Interviewer: The target is COMM domain containing 3, from Euteleosteomorpha.

Target sequence: MELSESVQKGLQLLADQSTVNHSSFQVLLDVSFRGLLSSRADPTVLDQPELKHMDRILLKQSHAALTTFILEAVKHNADKSTISSCLEELTFSTDRIEIFFSTYQKHKKDIEHLLSR

Starting binder: MKKRSEEWEELLEKADRIMERIEEYTPDPEVKKISDELAEQYEEEYEAAIEEADEEDEESEEARERLERYKRYLEVYLRAFEQTVELFAN

Predicted structure:
Amino acid sequence: MELSESVQKGLQLLADQSTVNHSSFQVLLDVSFRGLLSSRADPTVLDQPELKHMDRILLKQSHAALTTFILEAVKHNADKSTISSCLEELTFSTDRIEIFFSTYQKHKKDIEHLLSR
Amino acid sequence: MKKRSEEWEELLEKADRIMERIEEYTPDPEVKKISDELAEQYEEEYEAAIEEADEEDEESEEARERLERYKRYLEVYLRAFEQTVELFAN
């Protein structure tokens, strides 16, 4: 699974708690997965209370990178080991890796149904 | 006419409309880099799917399974691409 430099840079924002705090990280993950599962784009998807304090450019950059990473994981049918290795290389803490994978598993059936259409 | 289903044609038309919107958008430089890279990745998957469809015998079940797999990947990429475009438009 190969990630561009720009995607890696955007994901590293999500690894930095001073840039993206815990509640912002959880909400951003949830809205990213929901955005992929929606039948239409929603220009207000990032208008969440937990995200309002974030720099808008950094928020859009990290959201775009996160969305791209989810797609690459789906494309490659990535398992926990592959996802964990990618995120460890990008300096994600163990806690954030577990949160990402838990959220990924939560939506896995919905993503699989989308892909089996 | 291609040997593709009507569902493939609808997906390709939607993708064309989204690509046109990307060309009209002028985001912040850092966000634009990710958008441009996602657009390139989508174009690579799109071109690969078209090449497979043009090269495959319509009677081959293996070819149909490959095309269906590409269709699923394109649908997922298109949704992410569309969401990214909507965020950059604002």

Designer: All structures and binding changes here are computed, and none is confirmed by measurement.

Interviewer: The first step is Q41->R/E61->P/Y73->W in the binder. Q41 hydrogen-bonds to target E72, Y73 rests on target K75, and E61 has no steady contact. How does affinity respond?

Designer: Predicted affinity increases, so this becomes the template, the design we build on. R41 forms a salt bridge with target E72, W73 spreads across target V74, K75 and L115, and P61 makes no steady contact. Charge pairing and a broader ring may both help, but their effects can't be separated.

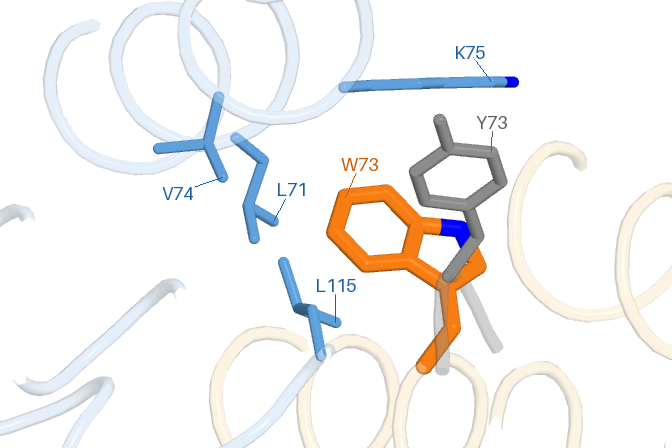
Binder Y73->W near target L71, V74, K75 and L115, with the old side chain gray, the new one orange and target residues blue. In every panel, a dashed line is a polar contact in that particular model; the text goes by what most predictions agree on, which may be fewer bonds.

Interviewer: Should I expect I34->P/L38->A/E86->A to change binding? Binder I34 lies against target S6, Q61, A64 and A65, L38 grazes target T68 and L71, and E86 meets target A41 and P43.

Designer: Yes, much for the worse in the prediction, which finds no reliable way to seat the binder. Proline may disrupt the second helix while alanine removes packing surface, though no substitution is isolated.

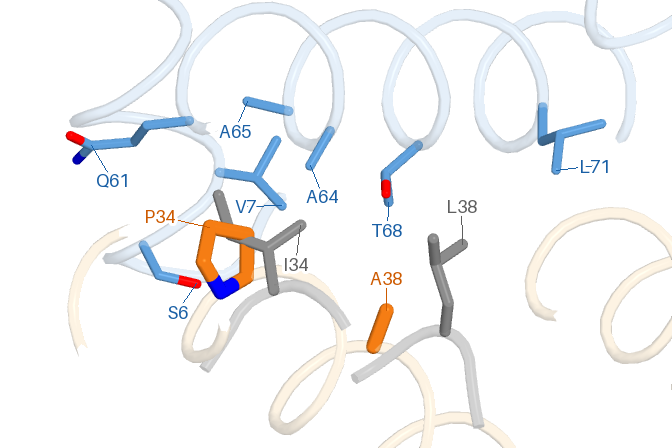
Binder I34->P/L38->A near target S6, Q61, A64, A65, T68 and L71.

Interviewer: Would I34->V alone, at that same patch, beat the template?

Designer: Probably not; they are predicted to be about even, and the template stays. V34 keeps target S6, A64 and A65 but loses Q61. A slightly smaller branched hydrocarbon apparently suffices.

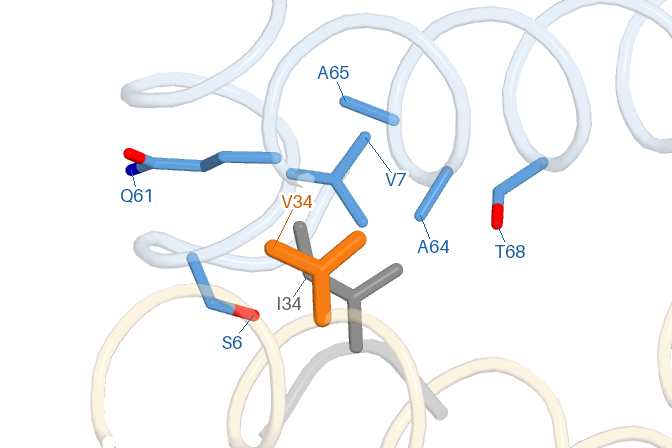
Binder I34->V near target S6, Q61, A64 and A65.

Interviewer: Should I34->P/R72->Q/V76->L boost binding? Besides I34's patch, this involves the binder's third helix, where R72 touches target L114 and V76 touches target L114 and L115.

Designer: No, expect a decline. P34 retains only target A64, Q72 meets target L115, and L76 reaches target L71, I111 and L115. Proline's poor fit in a helix and the lost positive charge are both plausible causes.

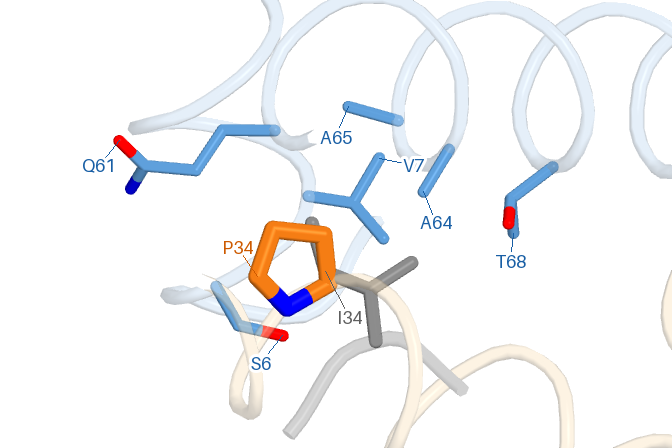
Binder I34->P near target S6, Q61, A64 and A65.

Interviewer: Binder E30, in the second helix, sits against target Q61. Does E30->Q bind more or less avidly than the template?

Designer: Less avidly, as modelled. Q30 still touches target Q61, so its contacts offer little explanation. The starting design pairs E30 with target K9, which suggests the negative charge may be useful.

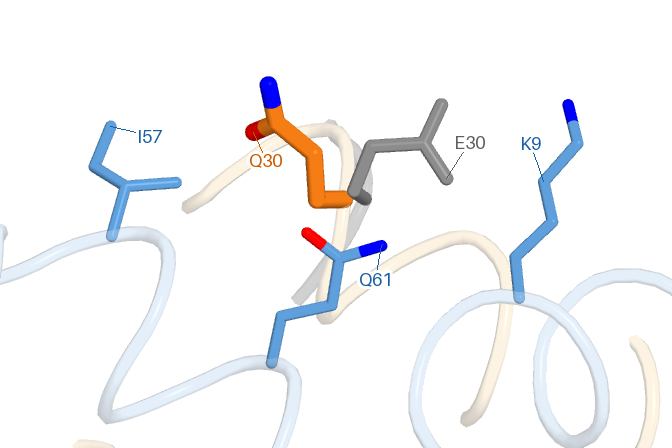
Binder E30->Q near target K9, I57 and Q61.

Interviewer: Does V76->L/E86->A/L87->I cost us anything? Binder V76 touches target L114 and L115, and E86 touches target A41 and P43. Binder L87 contacts target V45, L46 and H63, with a backbone hydrogen bond to K60.

Designer: No, it gains predicted binding and becomes the template. L76 now meets target L36 and L71, A86 keeps target P43, and I87 lies against target V45, L46, K60 and H63. Binder R69 also gains a salt bridge with target E112. Better hydrophobic fit may contribute, but the credit is shared.

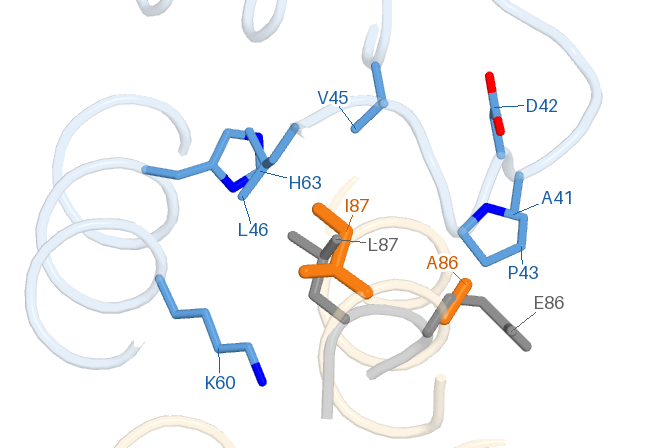
Binder L87->I/E86->A near target A41, P43, V45, L46, K60 and H63.

Interviewer: Binder F88, near the end of the third helix, leans on target K60. What does F88->V do to affinity?

Designer: Computed affinity decreases. V88 hardly reaches target K60. A phenyl ring can cover the hydrocarbon part of a lysine, and valine is probably too short.

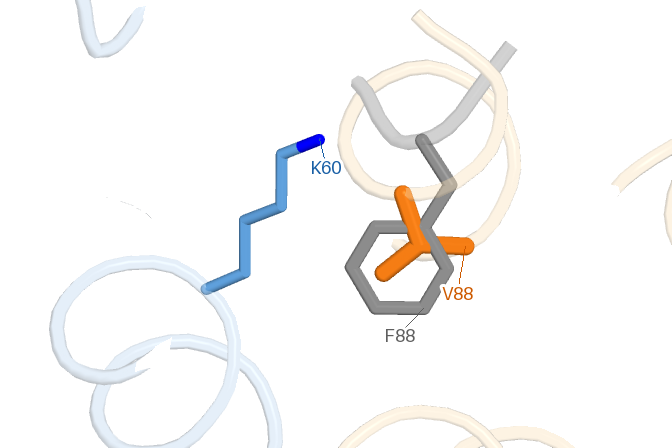
Binder F88->V beside target K60.

Interviewer: Will I34->V/R79->V/A80->E leave binding intact? Binder I34 now touches target Q61. Binder R79 hydrogen-bonds to the backbone of target L36 and L37 and touches L114, while A80 brushes target L36, T67 and L71.

Designer: Expect a change for the worse. V34 only skims the target, and V79 touches target L36 without those hydrogen bonds. E80 bonds to target T68 but brings a charge against L71. Since I34->V was neutral earlier, I suspect the other two substitutions.

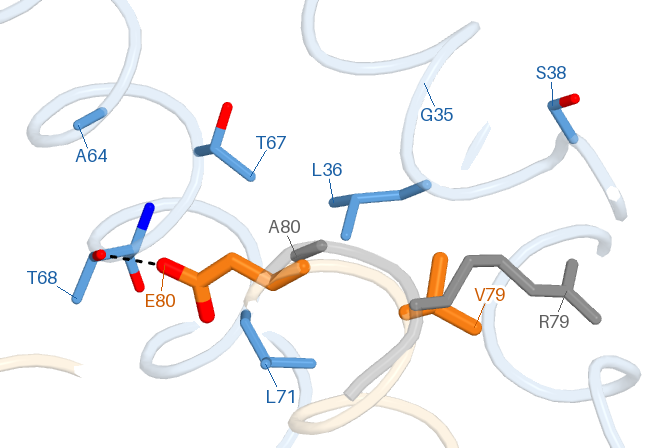
Binder R79->V/A80->E near target L36, T67, T68 and L71.

Interviewer: Binder Q83, in the third helix, hydrogen-bonds to the backbone of target D42. Would Q83->K outdo the template?

Designer: Most likely, yes, by the prediction, and it is carried forward. K83 bonds to the backbone of target G35 and S38 and rests on A41. This is where a target helix gives way to a loop, and exposed carbonyls there probably suit lysine's positive tip.

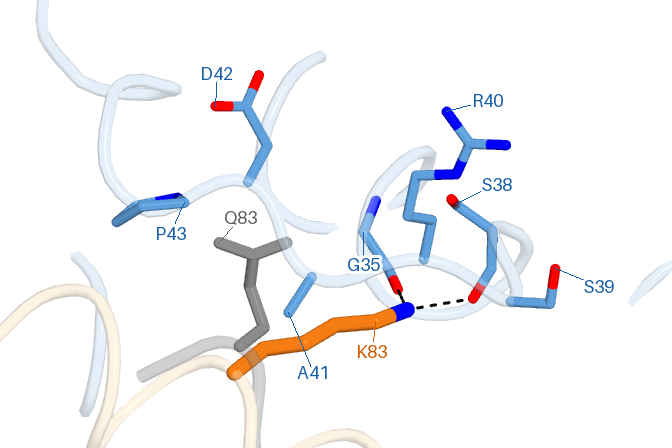
Binder Q83->K near target G35, S38, A41 and D42.

Interviewer: Should I expect a boost from E45->R/E68->Y/F88->Y? Binder E45 forms a salt bridge with target K75, and E68 has no steady contact. Binder F88 lies on target K60 and A64, with a backbone hydrogen bond to K60.

Designer: No, expect a large decline. R45 pairs with target E72 but puts positive charge beside K75. Y88 keeps its packing and bonds to the backbone of target K60 and A64, while Y68 stays clear. The charge reversal is a plausible culprit, though it isn't tested alone.

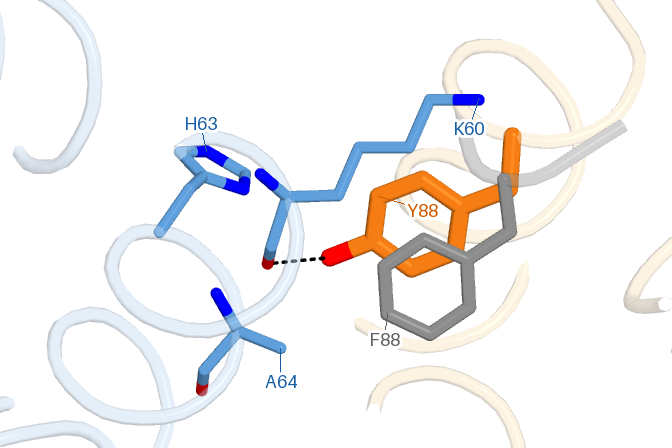
Binder F88->Y near target K60, H63 and A64.

Interviewer: Binder R72 now lies along target L115 and R117. With R72->Q alone, is binding more or less avid?

Designer: Far less avid, in the model. Q72 touches target L115 and bonds to its backbone, but binder R69 loses its salt bridge with target E112. Arginine's length or charge may help hold this end of the interface in place.

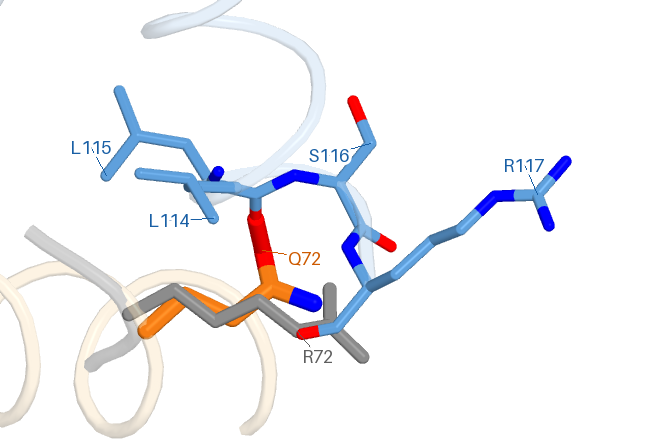
Binder R72->Q near target L114, L115, S116 and R117.

Interviewer: Nearby, binder Y70 rests on target K75. Does Y70->S cost us binding?

Designer: Yes, a large loss is predicted. S70 makes no steady contact, and binder R69 again loses target E112. The ring probably covers the lysine's chain and steadies its neighbours in a way serine cannot.

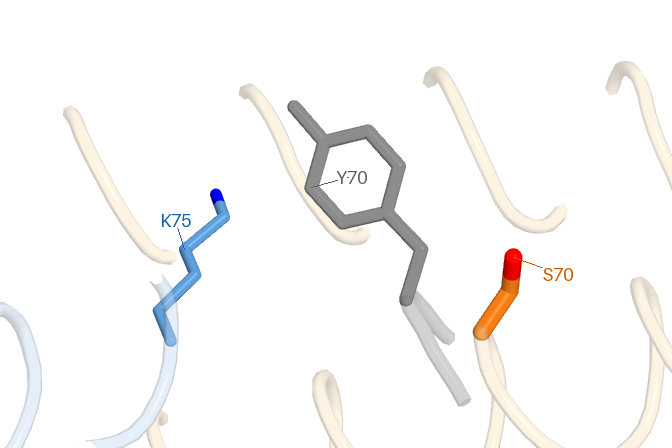
Binder Y70->S beside target K75.

Interviewer: Binder S35, in the second helix, has no steady target contact. How do you evaluate S35->L?

Designer: Predicted affinity increases, making this the template. L35 has no steady contact either, so the interface doesn't explain the gain. Leucine favors helices more than serine does and might stabilize the binder itself.

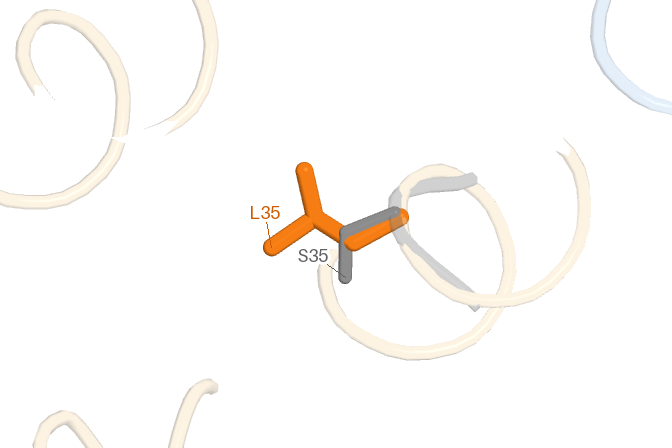
Binder S35->L, with no target residue close enough to be drawn.

Interviewer: On this template, binder R72 touches target L115 and sits near the like charge of R117. Does R72->Q change binding here?

Designer: Yes, the prediction is much worse. Q72 touches target L115 and S116. Removing the apparent repulsion doesn't compensate, so arginine seems to supply something these contacts only partly reveal.

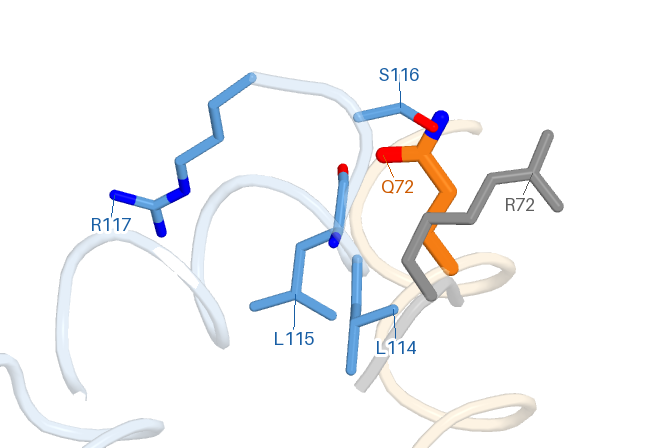
Binder R72->Q near target L115, S116 and R117.

Interviewer: Binder V31, in the second helix, currently has no steady contact. Would V31->W beat the template?

Designer: Probably not; they are modelled as about even, so the template stands. W31 reaches target I57 and K60, while binder E30 loses I57. The ring may simply trade one contact for another.

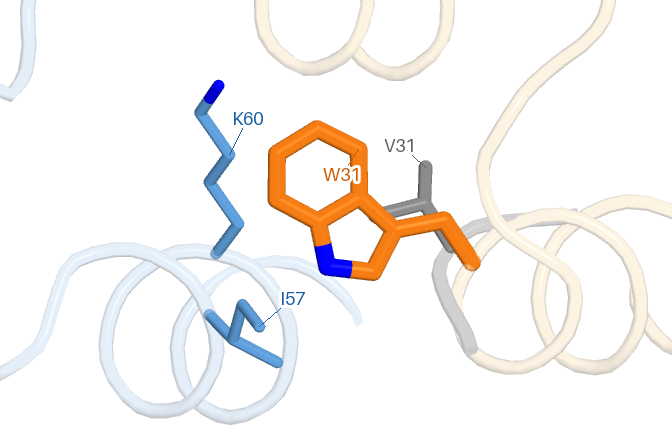
Binder V31->W near target I57 and K60.

Interviewer: Should I18->V/V31->W/I34->P boost binding? Binder I18, in the first helix, and V31 have no steady target contacts, while I34 touches target Q61.

Designer: No, expect a decline, along with a shift in how the binder sits. W31 takes over target S6, V7, A64 and A65, P34 moves to target E72, and V18 stays away. With V31->W neutral alone, proline distorting the helix is a reasonable suspicion.

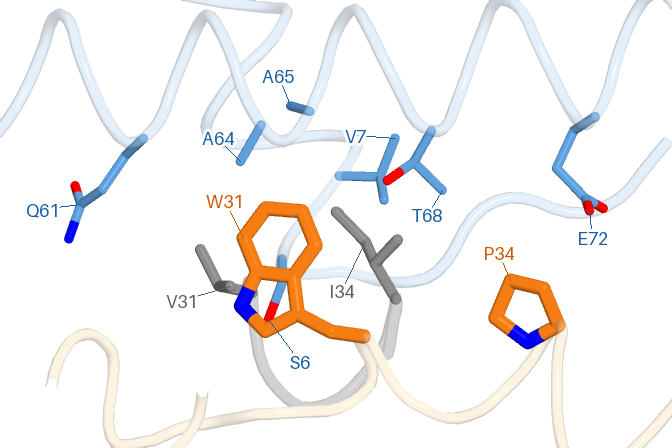
Binder V31->W/I34->P near target S6, V7, A64, A65 and E72, with the old binder laid onto the new pose.

Interviewer: Does E30->S/V31->W/I34->P bind more or less avidly? Binder E30 touches target I57, V31 has no steady partner, and I34 touches target Q61.

Designer: Far less avidly, by the prediction, and the pose shifts again. S30 hydrogen-bonds to target S6, W31 lies across target S6, Q61, A64 and A65, and P34 meets target T68. Losing glutamate may add to proline's cost, consistent with E30->Q.

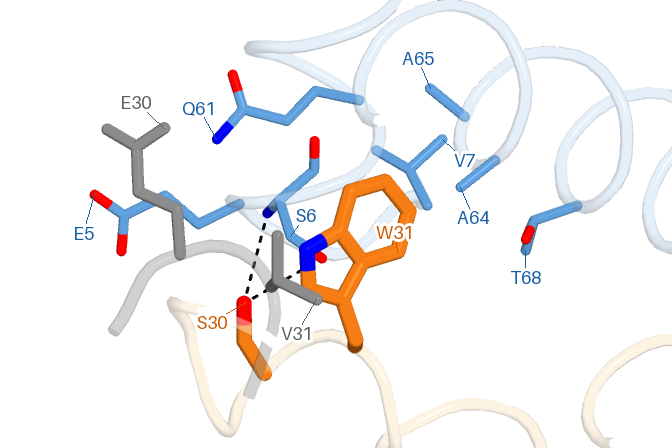
Binder V31->W/E30->S near target S6, Q61, A64 and A65, with the old binder laid onto the new pose.

Interviewer: Which design is best overall?

Designer: The template carrying S35->L/Q41->R/E61->P/Y73->W/V76->L/Q83->K/E86->A/L87->I. It is predicted to bind far better than the start, with a confidently modelled interface.

Final binder: MKKRSEEWEELLEKADRIMERIEEYTPDPEVKKILDELAERYEEEYEAAIEEADEEDEESPEARERLERYKRWLELYLRAFEKTVAIFAN

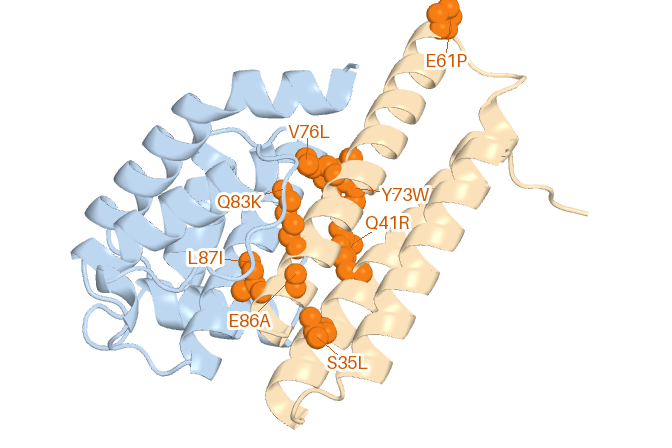
The final complex, with the target pale blue, the binder pale orange and side chains that differ from the start as orange spheres.

Interviewer: What does this target want from a binder?

Designer: The predictions favor a third helix with aromatic rings at binder Y70, W73 and Y77 around target L71 and K75, and at F88 against target K60. Hydrophobic L76 meets target L36 and L71, and I87 meets target P43, V45 and L46. Long positive side chains suit binder R69, opposite target E112, R72, along target L115, and R79 and K83, which reach the target backbone from G35 to S38.

On the second helix, they favor binder R41 opposite target E72, E45 opposite target K75, glutamate at 30, isoleucine or valine at 34, and leucine at 35.

They argue against shrinking binder Y70 or F88 and against glutamine at 30 or 72. Proline at 34, arginine at 45 and valine at 79 with glutamate at 80 also look unfavorable, though these appear only alongside other substitutions.